Nanobody design against a bacterial indole-3-glycerol phosphate synthase

The target is a bacterial indole-3-glycerol phosphate synthase, an enzyme of tryptophan biosynthesis. The site is formed mostly by loops, with a few helix and strand residues, and mixes basic, acidic and nonpolar side chains.

Target sequence: MSVLDDIVDGVRIDLAERESELGLADLRAALADVDAPRDPMPHFRAAGSSVIAEVKRRSPSKGDLAEIPDPTVLARQYADGGAAAISVLTEQRRFGGSLADLRAVRAAVGTPLLRKDFIVTSYQLVEARAAGADLALLIVAALDDDLLRRLYDEARELGLTVLVEVHDEPETERAIELGAELIGVNARNLKTLAVDHDTFGRLAPLVPDDRVLVAESGISGPADVQRFVDQGARAVLVGEALVKDGDARRAVEQMTGLETNEGSTA

Starting nanobody (VHH): EVQLVESGGGQVETGGSLRLSCQASGSISSLDVQAWFRQRPGKEREFVATIDLFIGATTYGSSVKGRFTISRDNAKSTVYLQMNSLKPEDTAVYYCYADSDSDESWGQGTQVTVSS

Modelled complex:
């Protein structure tokens, strides 16, 4: 059993509790009062790097020494810095996130919001829409082809932009065949859990030019963003590096608008 | 920045046991993963075991599964590798590894030698 399988098992348990309290039909009815999703794709297709800025609660290792940031304060700093989208972790067990965080961020900013979670059911897609998300994450490694297709199509029908996350060559081919417009390459090896800095450079050449590539993980500053842009990334998903120096607005500004260096090819 | 210090290496006979320790210090609240890798003589560095720090899930390399156990003492910020039923093929420098979503750190390594 993989670490991903364990995470998904926990997600399904927590999901079952929410479903028992509010059924899918009632959740769908709630969409009547929710604004149409914002479309982030024009920003991602524009010249220069885009930042998907992540709001993630850092849990302390046992001993409770870490500061837990206020999601709305951080989200406003990200928006002021020009983030093209804000990623809000809603997975409870590993990341300490919640739908309450997503709703709070939605109320605080107009920036497109990504629900960063492990979506394996239609209920979760409707849930994301109801909470005010504009984008949803689908992780190829967590979904067989039939389920991936059904969830992708349903997310699009709900008006959501879908970030389709891949880790290796077979998953990349599955995302391409799906017709995914926005493909995220995650450098974390699913077997070792270690970050492999070569992953983006290996997978990016496989992807047709008409798709938007997002580099996830392995970004510690603007130099890493420049390297990914030179390899074909149009956007980067960044969390920890944006907050480490205490000026999240400036950190987003420094990672935005970077273009391919002269003489470099991806 | 995270600093990693391994200990517990040494020489042991085939079939014996050793326990490696790796103490992490510095910016440890940001860590997502700790792991062990090893480099056998004349070989590339290879994966041994990993532990997710949030939910405690573990994964092992195929050559050590069932014989080695990774564990963590969160209060001490220390990861252990319990190595049982050691074979001469387990002779290697063992490296502690830790990462977050933005950065990674490696220990200096500790030698394990398994004699016939």
């Amino acid at each position: 059993m993989s670490v991903l399988d364990d995470i998904v098992d926990g997600v399904r348990i927590d999901l079952a509790e929410r479903e028992s309290e509010l059924g899918l039909a009632d959740l769908r009815a709630a969409l009547a009062d929710v604004d149409a999703p914002r479309d982030p794709m024009p920003h991602f297709r524009a010249a220069g790097s885009s930042v998907i800025a992540e709001v993630k609660r850092r849990s302390p290792s046992k001993g409770d020494l870490a500061e837990i940031p206020d999601p709305t304060v951080l989200a406003r700093q990200y928006a002021d810095g020009g983030a093209a989208a804000i990623s809000v972790l809603t997975e409870q067990r590993r990341f300490g996130g919640s739908l309450a965080d997503l709703r709070a961020v939605r109320a605080a900013v107009g920036t497109p919001l990504l629900r960063k979670d492990f979506i394996v059911t239609s209920y979760q897609l409707v849930e994301a829409r109801a909470a005010g998300a504009d984008l949803a994450l689908l992780i190829v490694a967590a979904l067989d082809d039939d389920l991936l297709r059904r969830l992708y199509d349903e997310a699009r029908e709900l008006g959501l932009t879908v970030l389709v996350e891949v880790h290796d060559e077979p998953e990349t081919e599955r995302a391409i065949e799906l017709g995914a417009e926005l493909i995220g390459v995650n450098a974390r090896n699913l077997k070792t859990l270690a970050v492999d800095h070569d992953t983006f450079g290996r997978l990016a050449p496989l992807v047709p030019d008409d798709r938007v590539l997002v580099a996830e993980s392995g970004i510690s500053g603007p130099a890493d963003v420049q390297r990914f842009v030179d390899q074909g990334a149009r956007a980067v998903l960044v969390g920890e590096a944006l907050v480490k120096d205490g000026d999240a607005r400036r950190a987003v500004e420094q990672m935005t608008g970077l273009e391919t260096n002269e003489g470099s090819t991806a | 920045e995270v600093q990693l210090v391994e200990s517990g290496g040494g020489q042991v006979e085939t079939g014996g046991s050793l326990r490696l320790s790796c103490q992490a210090s510095g910016s440890i609240s940001s860590l997502d993963v700790q792991a062990w890798f090893r480099q056998r003589p004349g070989k590339e560095r290879e994966f041994v075991a990993t532990i997710d720090l949030f939910i405690g899930a573990t994964t092992y390399g195929s050559s050590v599964k069932g014989r080695f156990t990774i564990s963590r003492d969160n209060a001490k910020s220390t990861v252990y590798l319990q190595m049982n039923s050691l074979k001469p093929e387990d002779t290697a420098v063992y490296y502690c590894y830790a990462d977050s979503d933005s950065d990674e750190s490696w220990g200096q390594g500790t030698q394990v030698t398994v004699s016939s």

Residues are numbered sequentially along each chain, not by an antibody scheme. All structures and outcomes here are predictions from a model, and no binding has been measured.

In the starting design, binder Asp32 (CDR1) and Asp99 (CDR3) form salt bridges with target Arg188, while Asp52 (CDR2) pairs with target Arg94. Binder Val33, Phe37, Phe47, Thr50 and Tyr97 pack along the target loop from Thr192 to Ala194, and CDR3 reaches target Lys56, His197, Gly218, Ser220 and Glu240. Each trial makes substitutions in the binder and is compared with the running best, initially this design.

Trial 1 combines p.Ser100Gly, p.Ser102Lys and p.Glu104Lys in CDR3, and computed binding goes down sharply. Both serines originally hydrogen-bond to target Glu240, and binder Glu104 to target His197. The variant cannot be placed reliably, so its contacts are unknown. Losing these polar partners while making the loop more positive near a basic patch may be responsible, but the three effects cannot be separated.

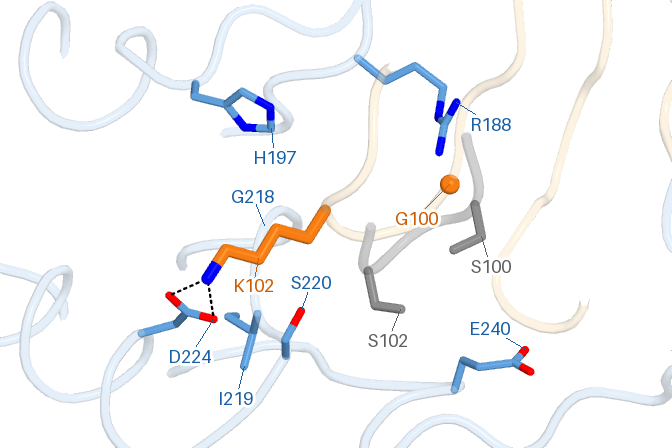
Substitutions p.Ser102Lys and p.Ser100Gly near target His197, Ser220 and Glu240, with old side chains in gray, new ones in orange and target residues in blue. Each close-up shows one of several predicted models, with close polar atoms joined by dashes; the text goes by what most predictions agree on, which may be fewer bonds.

Trial 2 brings together p.Val33Ala in CDR1, p.Thr50Leu in CDR2 and p.Ser100Asn in CDR3. The set is predicted to be damaging. Binder Val33 and Thr50 normally pack against target Leu193, and Thr50 also hydrogen-bonds to the backbone of target Thr192. Alanine offers less packing surface and leucine has no hydroxyl, so the fit to this loop may suffer. With no dependable pose, and position 100 also changed, the cause stays open.

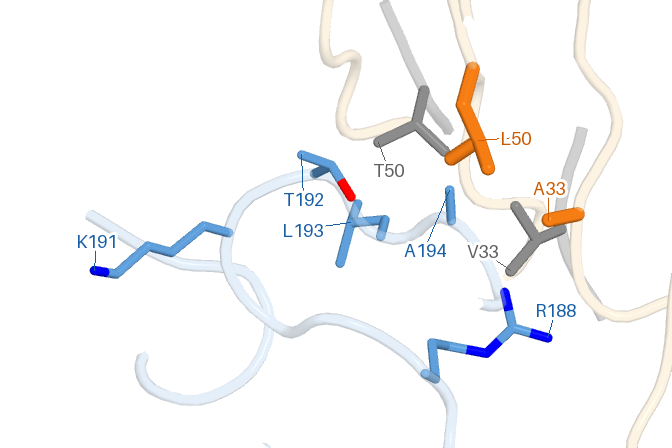
Substitutions p.Thr50Leu and p.Val33Ala beside target Thr192, Leu193 and Ala194.

In trial 3, p.Ser29Asp in CDR1 leaves computed binding about level. The serine only grazes target Arg58, Ser59 and Ser61, and the aspartate finds no lasting partner. There seems to be little to lose here, and the starting design remains the running best.

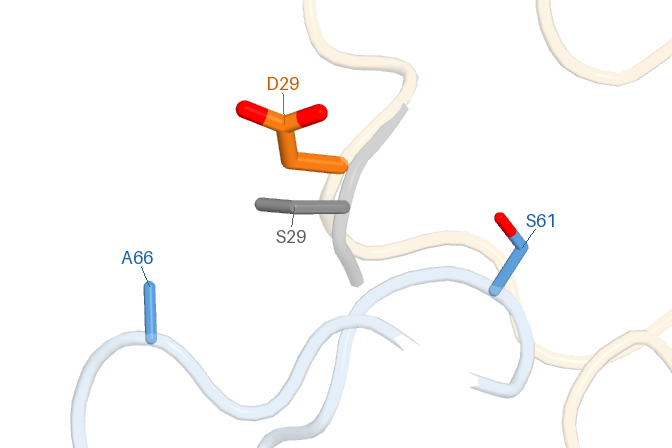
Substitution p.Ser29Asp with target Ser61 and Ala66.

Trial 4 tests p.Asp52Asn and p.Phe54Ile in CDR2 with p.Ser100Thr in CDR3, and computed binding falls steeply. Binder Asp52 and Phe54 both engage target Arg94, one by charge and the other by packing. The variant gives up that charge and the aromatic ring, and no trustworthy pose emerges. A weakened hold on the arginine is plausible, although this trial cannot single out one substitution.

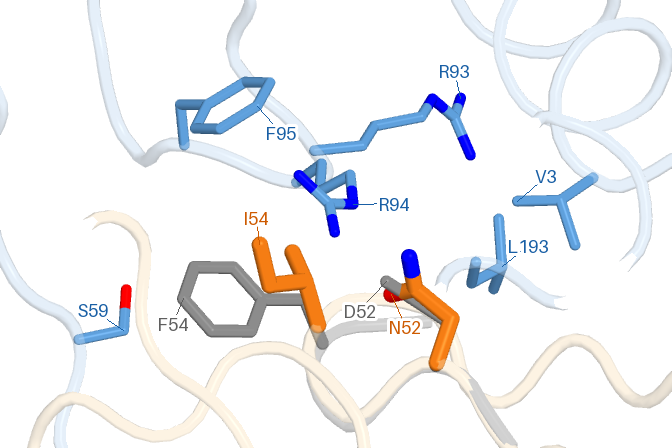
Substitutions p.Phe54Ile and p.Asp52Asn near target Arg94 and Phe95, with the variant laid onto the earlier design's pose.

Trial 5 makes p.Ser100Asp alone, which is predicted to be advantageous. The serine's hydrogen bond to target Glu240 disappears, and the aspartate has no steady contact of its own. Its neighbor, binder Asp101, trades a salt bridge with target Lys56 for one with Arg188, hydrogen-bonds to target Ser217, and no longer lies close to the target's acidic Glu54 and Glu240. The benefit may therefore be indirect, arising from how CDR3 settles. This variant becomes the running best.

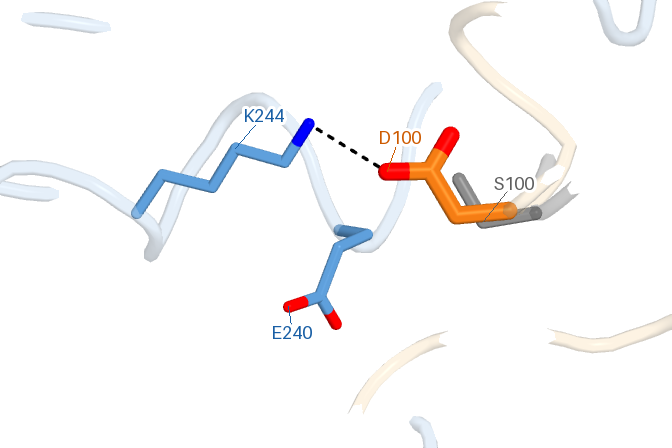
Substitution p.Ser100Asp with target Glu240 and Lys244.

With p.Ser29Phe in trial 6, computed binding is essentially unchanged. Where serine only brushes target Lys62, phenylalanine makes a backbone hydrogen bond to it and packs against target Glu240, Val243 and Lys244. The contacts do not explain why this extra packing brings no gain, and the substitution is not kept.

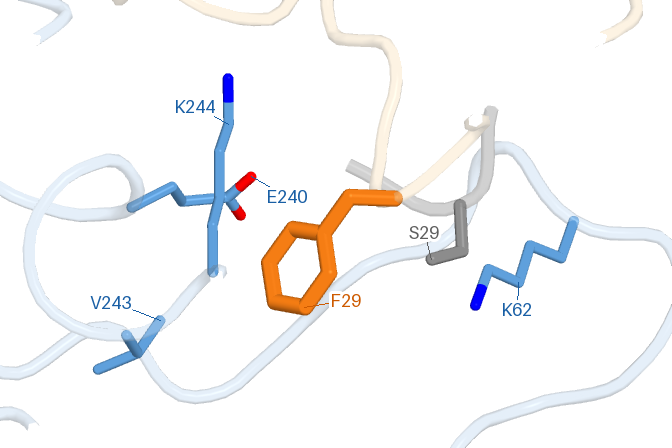
Substitution p.Ser29Phe near target Lys62, Glu240, Val243 and Lys244, with the old binder laid onto the new pose.

Trial 7 introduces p.Ser29Trp, p.Asp52Gln and p.Glu104Leu, one in each CDR. Together they are predicted to be severely damaging. Binder Ser29 has little contact to lose, but glutamine cannot reproduce the salt bridge to target Arg94, nor leucine the hydrogen bond to target His197. Either loss, or the bulk of tryptophan, could matter, and the pose is too uncertain to tell.

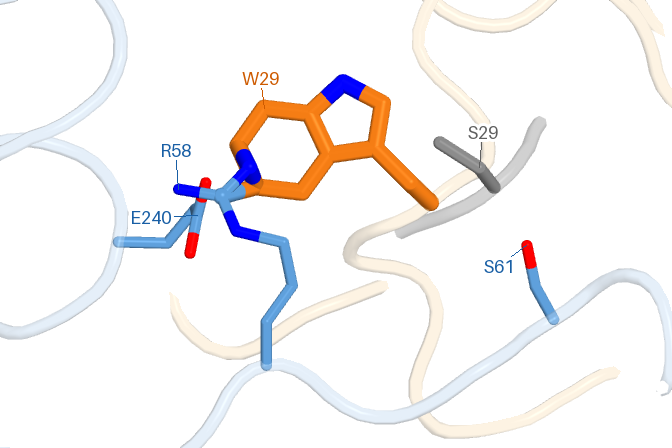
Substitution p.Ser29Trp with target Arg58, Ser61 and Glu240.

In trial 8, p.Asp99Ser in CDR3 is predicted to be tolerated, with no clear gain. The salt bridge to target Arg188 becomes a hydrogen bond, and the backbone of binder Asp100 also bonds to that arginine. Binder Asp101 shifts back toward target Lys56 and Glu54. A neutral polar group appears sufficient at position 99, perhaps because Arg188 has other partners. The running best keeps Asp99.

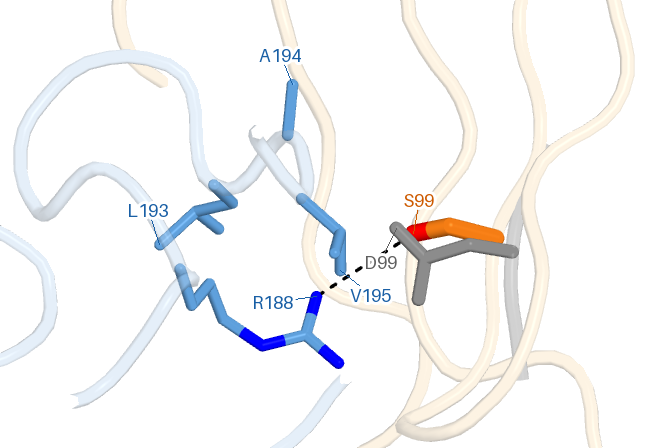
Substitution p.Asp99Ser beside target Arg188, Leu193 and Val195.

Trial 9 is p.Asp52Asn by itself, and computed binding goes down a long way. Asparagine is nearly the size of aspartate but lacks the charge that pairs with target Arg94, and the model no longer settles on a pose. This suggests that the salt bridge anchors CDR2. Its loss could be enough to account for trials 4 and 7, without clearing the other substitutions made there.

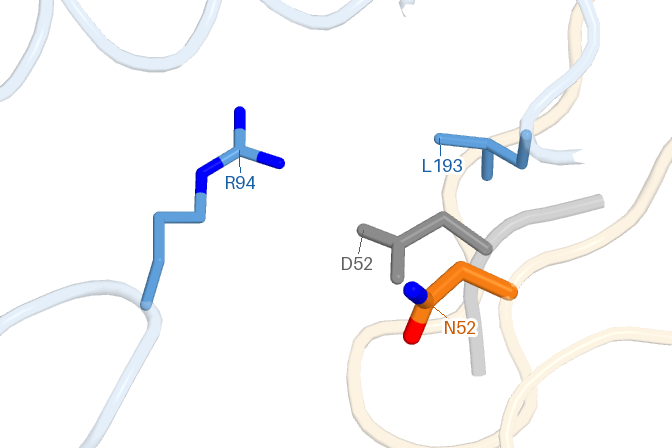
Substitution p.Asp52Asn with target Arg94 and Leu193.

Trial 10 tries p.Asp52Glu, which is predicted to be damaging, though less so than asparagine. Glutamate preserves the salt bridge to target Arg94 and adds packing against target Leu193. Charge alone seems insufficient: the longer side chain may fit less comfortably, although the contacts show no obvious defect. Binder Asp52 stays.

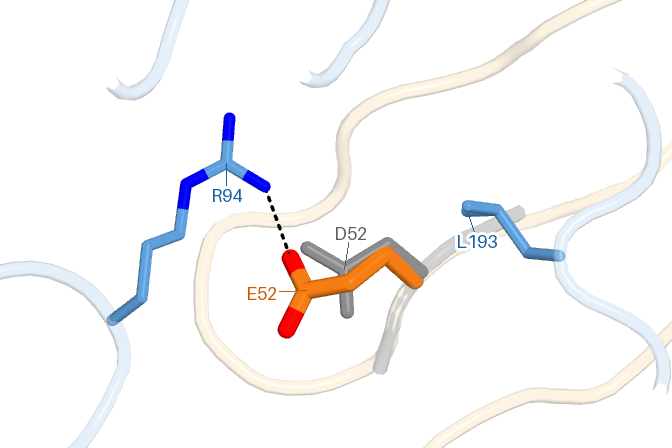
Substitution p.Asp52Glu with target Arg94 and Leu193.

In trial 11, p.Asp32Glu in CDR1 sends computed binding up. Aspartate pairs only with target Arg188, whereas glutamate reaches target Lys56 as well. The extra methylene probably lets the carboxylate sit between these basic groups. The gain comes even though binder Asp100 now approaches the like charge of target Glu240. The running best now carries Glu32 and Asp100.

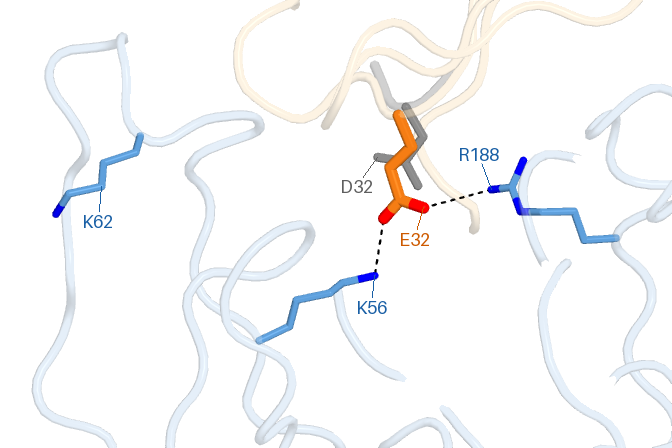
Substitution p.Asp32Glu among target Lys56, Lys62 and Arg188.

Trial 12 combines p.Ser29Phe in CDR1 with p.Asp99Asn and p.Asp103Tyr in CDR3, and computed binding goes up. Binder Phe29 packs on target Glu240, where serine only skimmed Arg58. Binder Asn99 replaces the salt bridge to target Arg188 with a hydrogen bond and also bonds to the backbone of target Leu193. At position 103, an aspartate with only marginal contact gives way to a ring lying against target Ser220, Glu240, Ala241 and Lys244. Elsewhere, binder Glu32 gains a salt bridge to target Arg94, while binder Asp101 loses its links to target Arg188 and Ser217. The tyrosine's broad packing is an appealing explanation, especially as Phe29 made no difference earlier, but it is not tested alone. All three substitutions enter the running best.

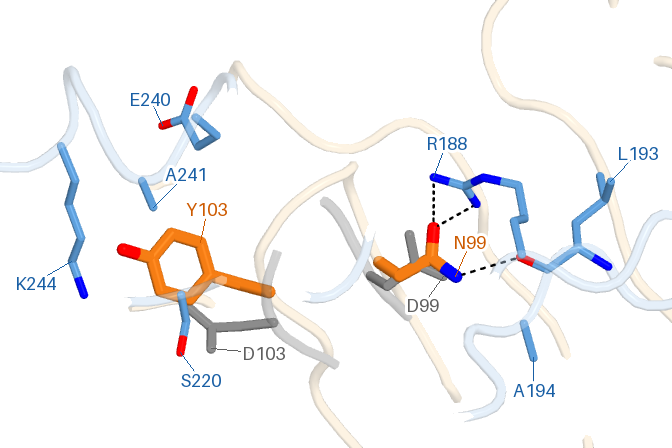
Substitutions p.Asp103Tyr and p.Asp99Asn with target Arg188, Leu193, Ser220, Glu240, Ala241 and Lys244.

Trial 13 applies p.Ser102Ala, p.Tyr103Asp and p.Glu104His to CDR3. Computed binding goes down. Binder Ser102 hydrogen-bonds to the backbone of target Ile219 and Ala241, which the alanine side chain cannot do. Aspartate at 103 gives up the tyrosine's packing, and histidine at 104 still rests against target His197 but loses the hydrogen bond. The whole segment appears to loosen, with no one substitution identifiable as the cause.

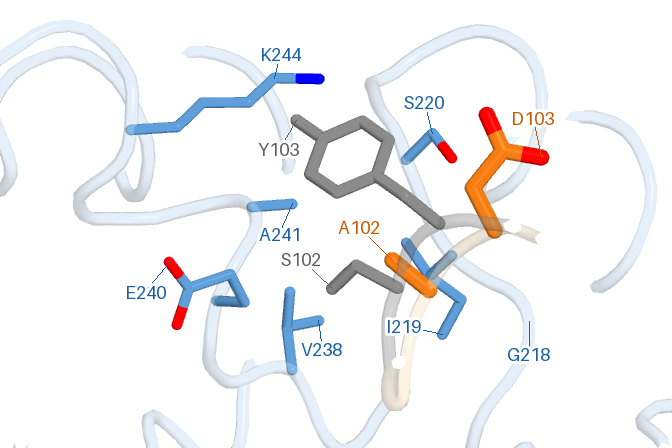
Substitutions p.Ser102Ala and p.Tyr103Asp near target Ile219, Ser220, Glu240, Ala241 and Lys244.

Trial 14 restores the original residue with p.Asp100Ser, and this is predicted to be damaging. Locally the serine looks favorable, since it keeps the backbone bond to target Arg188 and replaces a like-charge encounter with target Glu240 by a hydrogen bond. However, binder Glu32 loses its salt bridge to target Arg94, and binder Asp101 its bond to the backbone of target Gly239. As in trial 5, aspartate seems to act through the surrounding interface, and it is retained.

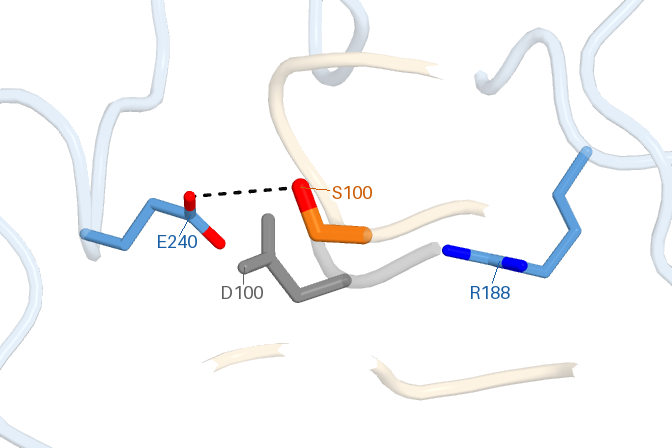
Substitution p.Asp100Ser with target Arg188 and Glu240.

With p.Asp101Gln in trial 15, computed binding drops. The binder's aspartate forms a salt bridge with target Lys56 and hydrogen-bonds to the backbone of target Gly239 and Glu240. Glutamine keeps the backbone pairing with target Gly218 and packs on Arg188, but loses those interactions, and binder Ser102 stops packing on target Glu240 and Ala241. The short carboxylate apparently earns its place despite the nearby negative charge of target Glu54.

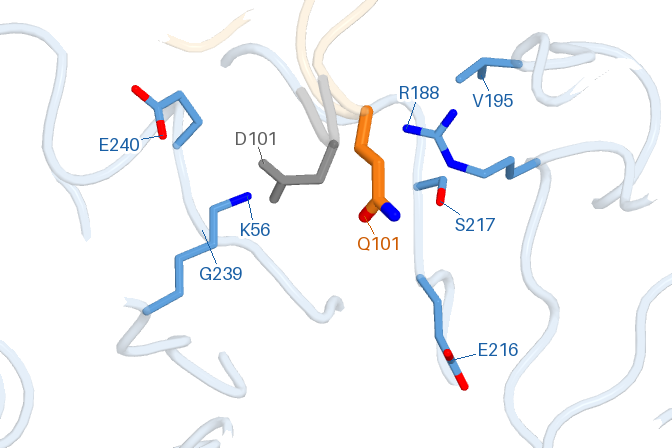
Substitution p.Asp101Gln near target Lys56, Arg188, Gly239 and Glu240.

The best design overall comes from trial 12 and carries p.Ser29Phe, p.Asp32Glu, p.Asp99Asn, p.Ser100Asp and p.Asp103Tyr. Its computed binding is far above that of the starting nanobody, and its interface is modelled with confidence.

Final sequence: EVQLVESGGGQVETGGSLRLSCQASGSIFSLEVQAWFRQRPGKEREFVATIDLFIGATTYGSSVKGRFTISRDNAKSTVYLQMNSLKPEDTAVYYCYANDDSYESWGQGTQVTVSS

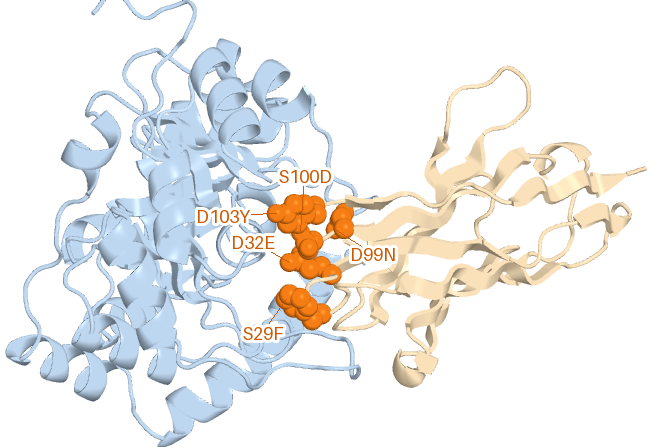
The whole final complex, with the target in pale blue, the binder in pale orange and side chains that differ from the start as orange spheres.

For this target, the predictions favor acidic side chains of the right length facing the basic patch. Binder position 52 needs aspartate against target Arg94, position 32 prefers glutamate reaching target Lys56, Arg94 and Arg188, and position 101 prefers aspartate to glutamine near target Lys56 and the Gly239 backbone. Aspartate also beats serine at binder position 100, apparently indirectly, while position 99 accepts a neutral hydrogen-bonding partner for target Arg188.

With support only from combined substitutions, the predictions also favor binder Val33 and Thr50 against target Leu193, Ser102 bonding to the target backbone, Tyr103 lying along target Ser220, Ala241 and Lys244, and Glu104 at target His197. Binder position 29 is permissive, accepting serine, aspartate or phenylalanine. The changes to avoid are neutralizing or lengthening binder Asp52, replacing Asp101 with glutamine, reverting Asp100, and stripping several of CDR3's hydrogen-bonding side chains at once.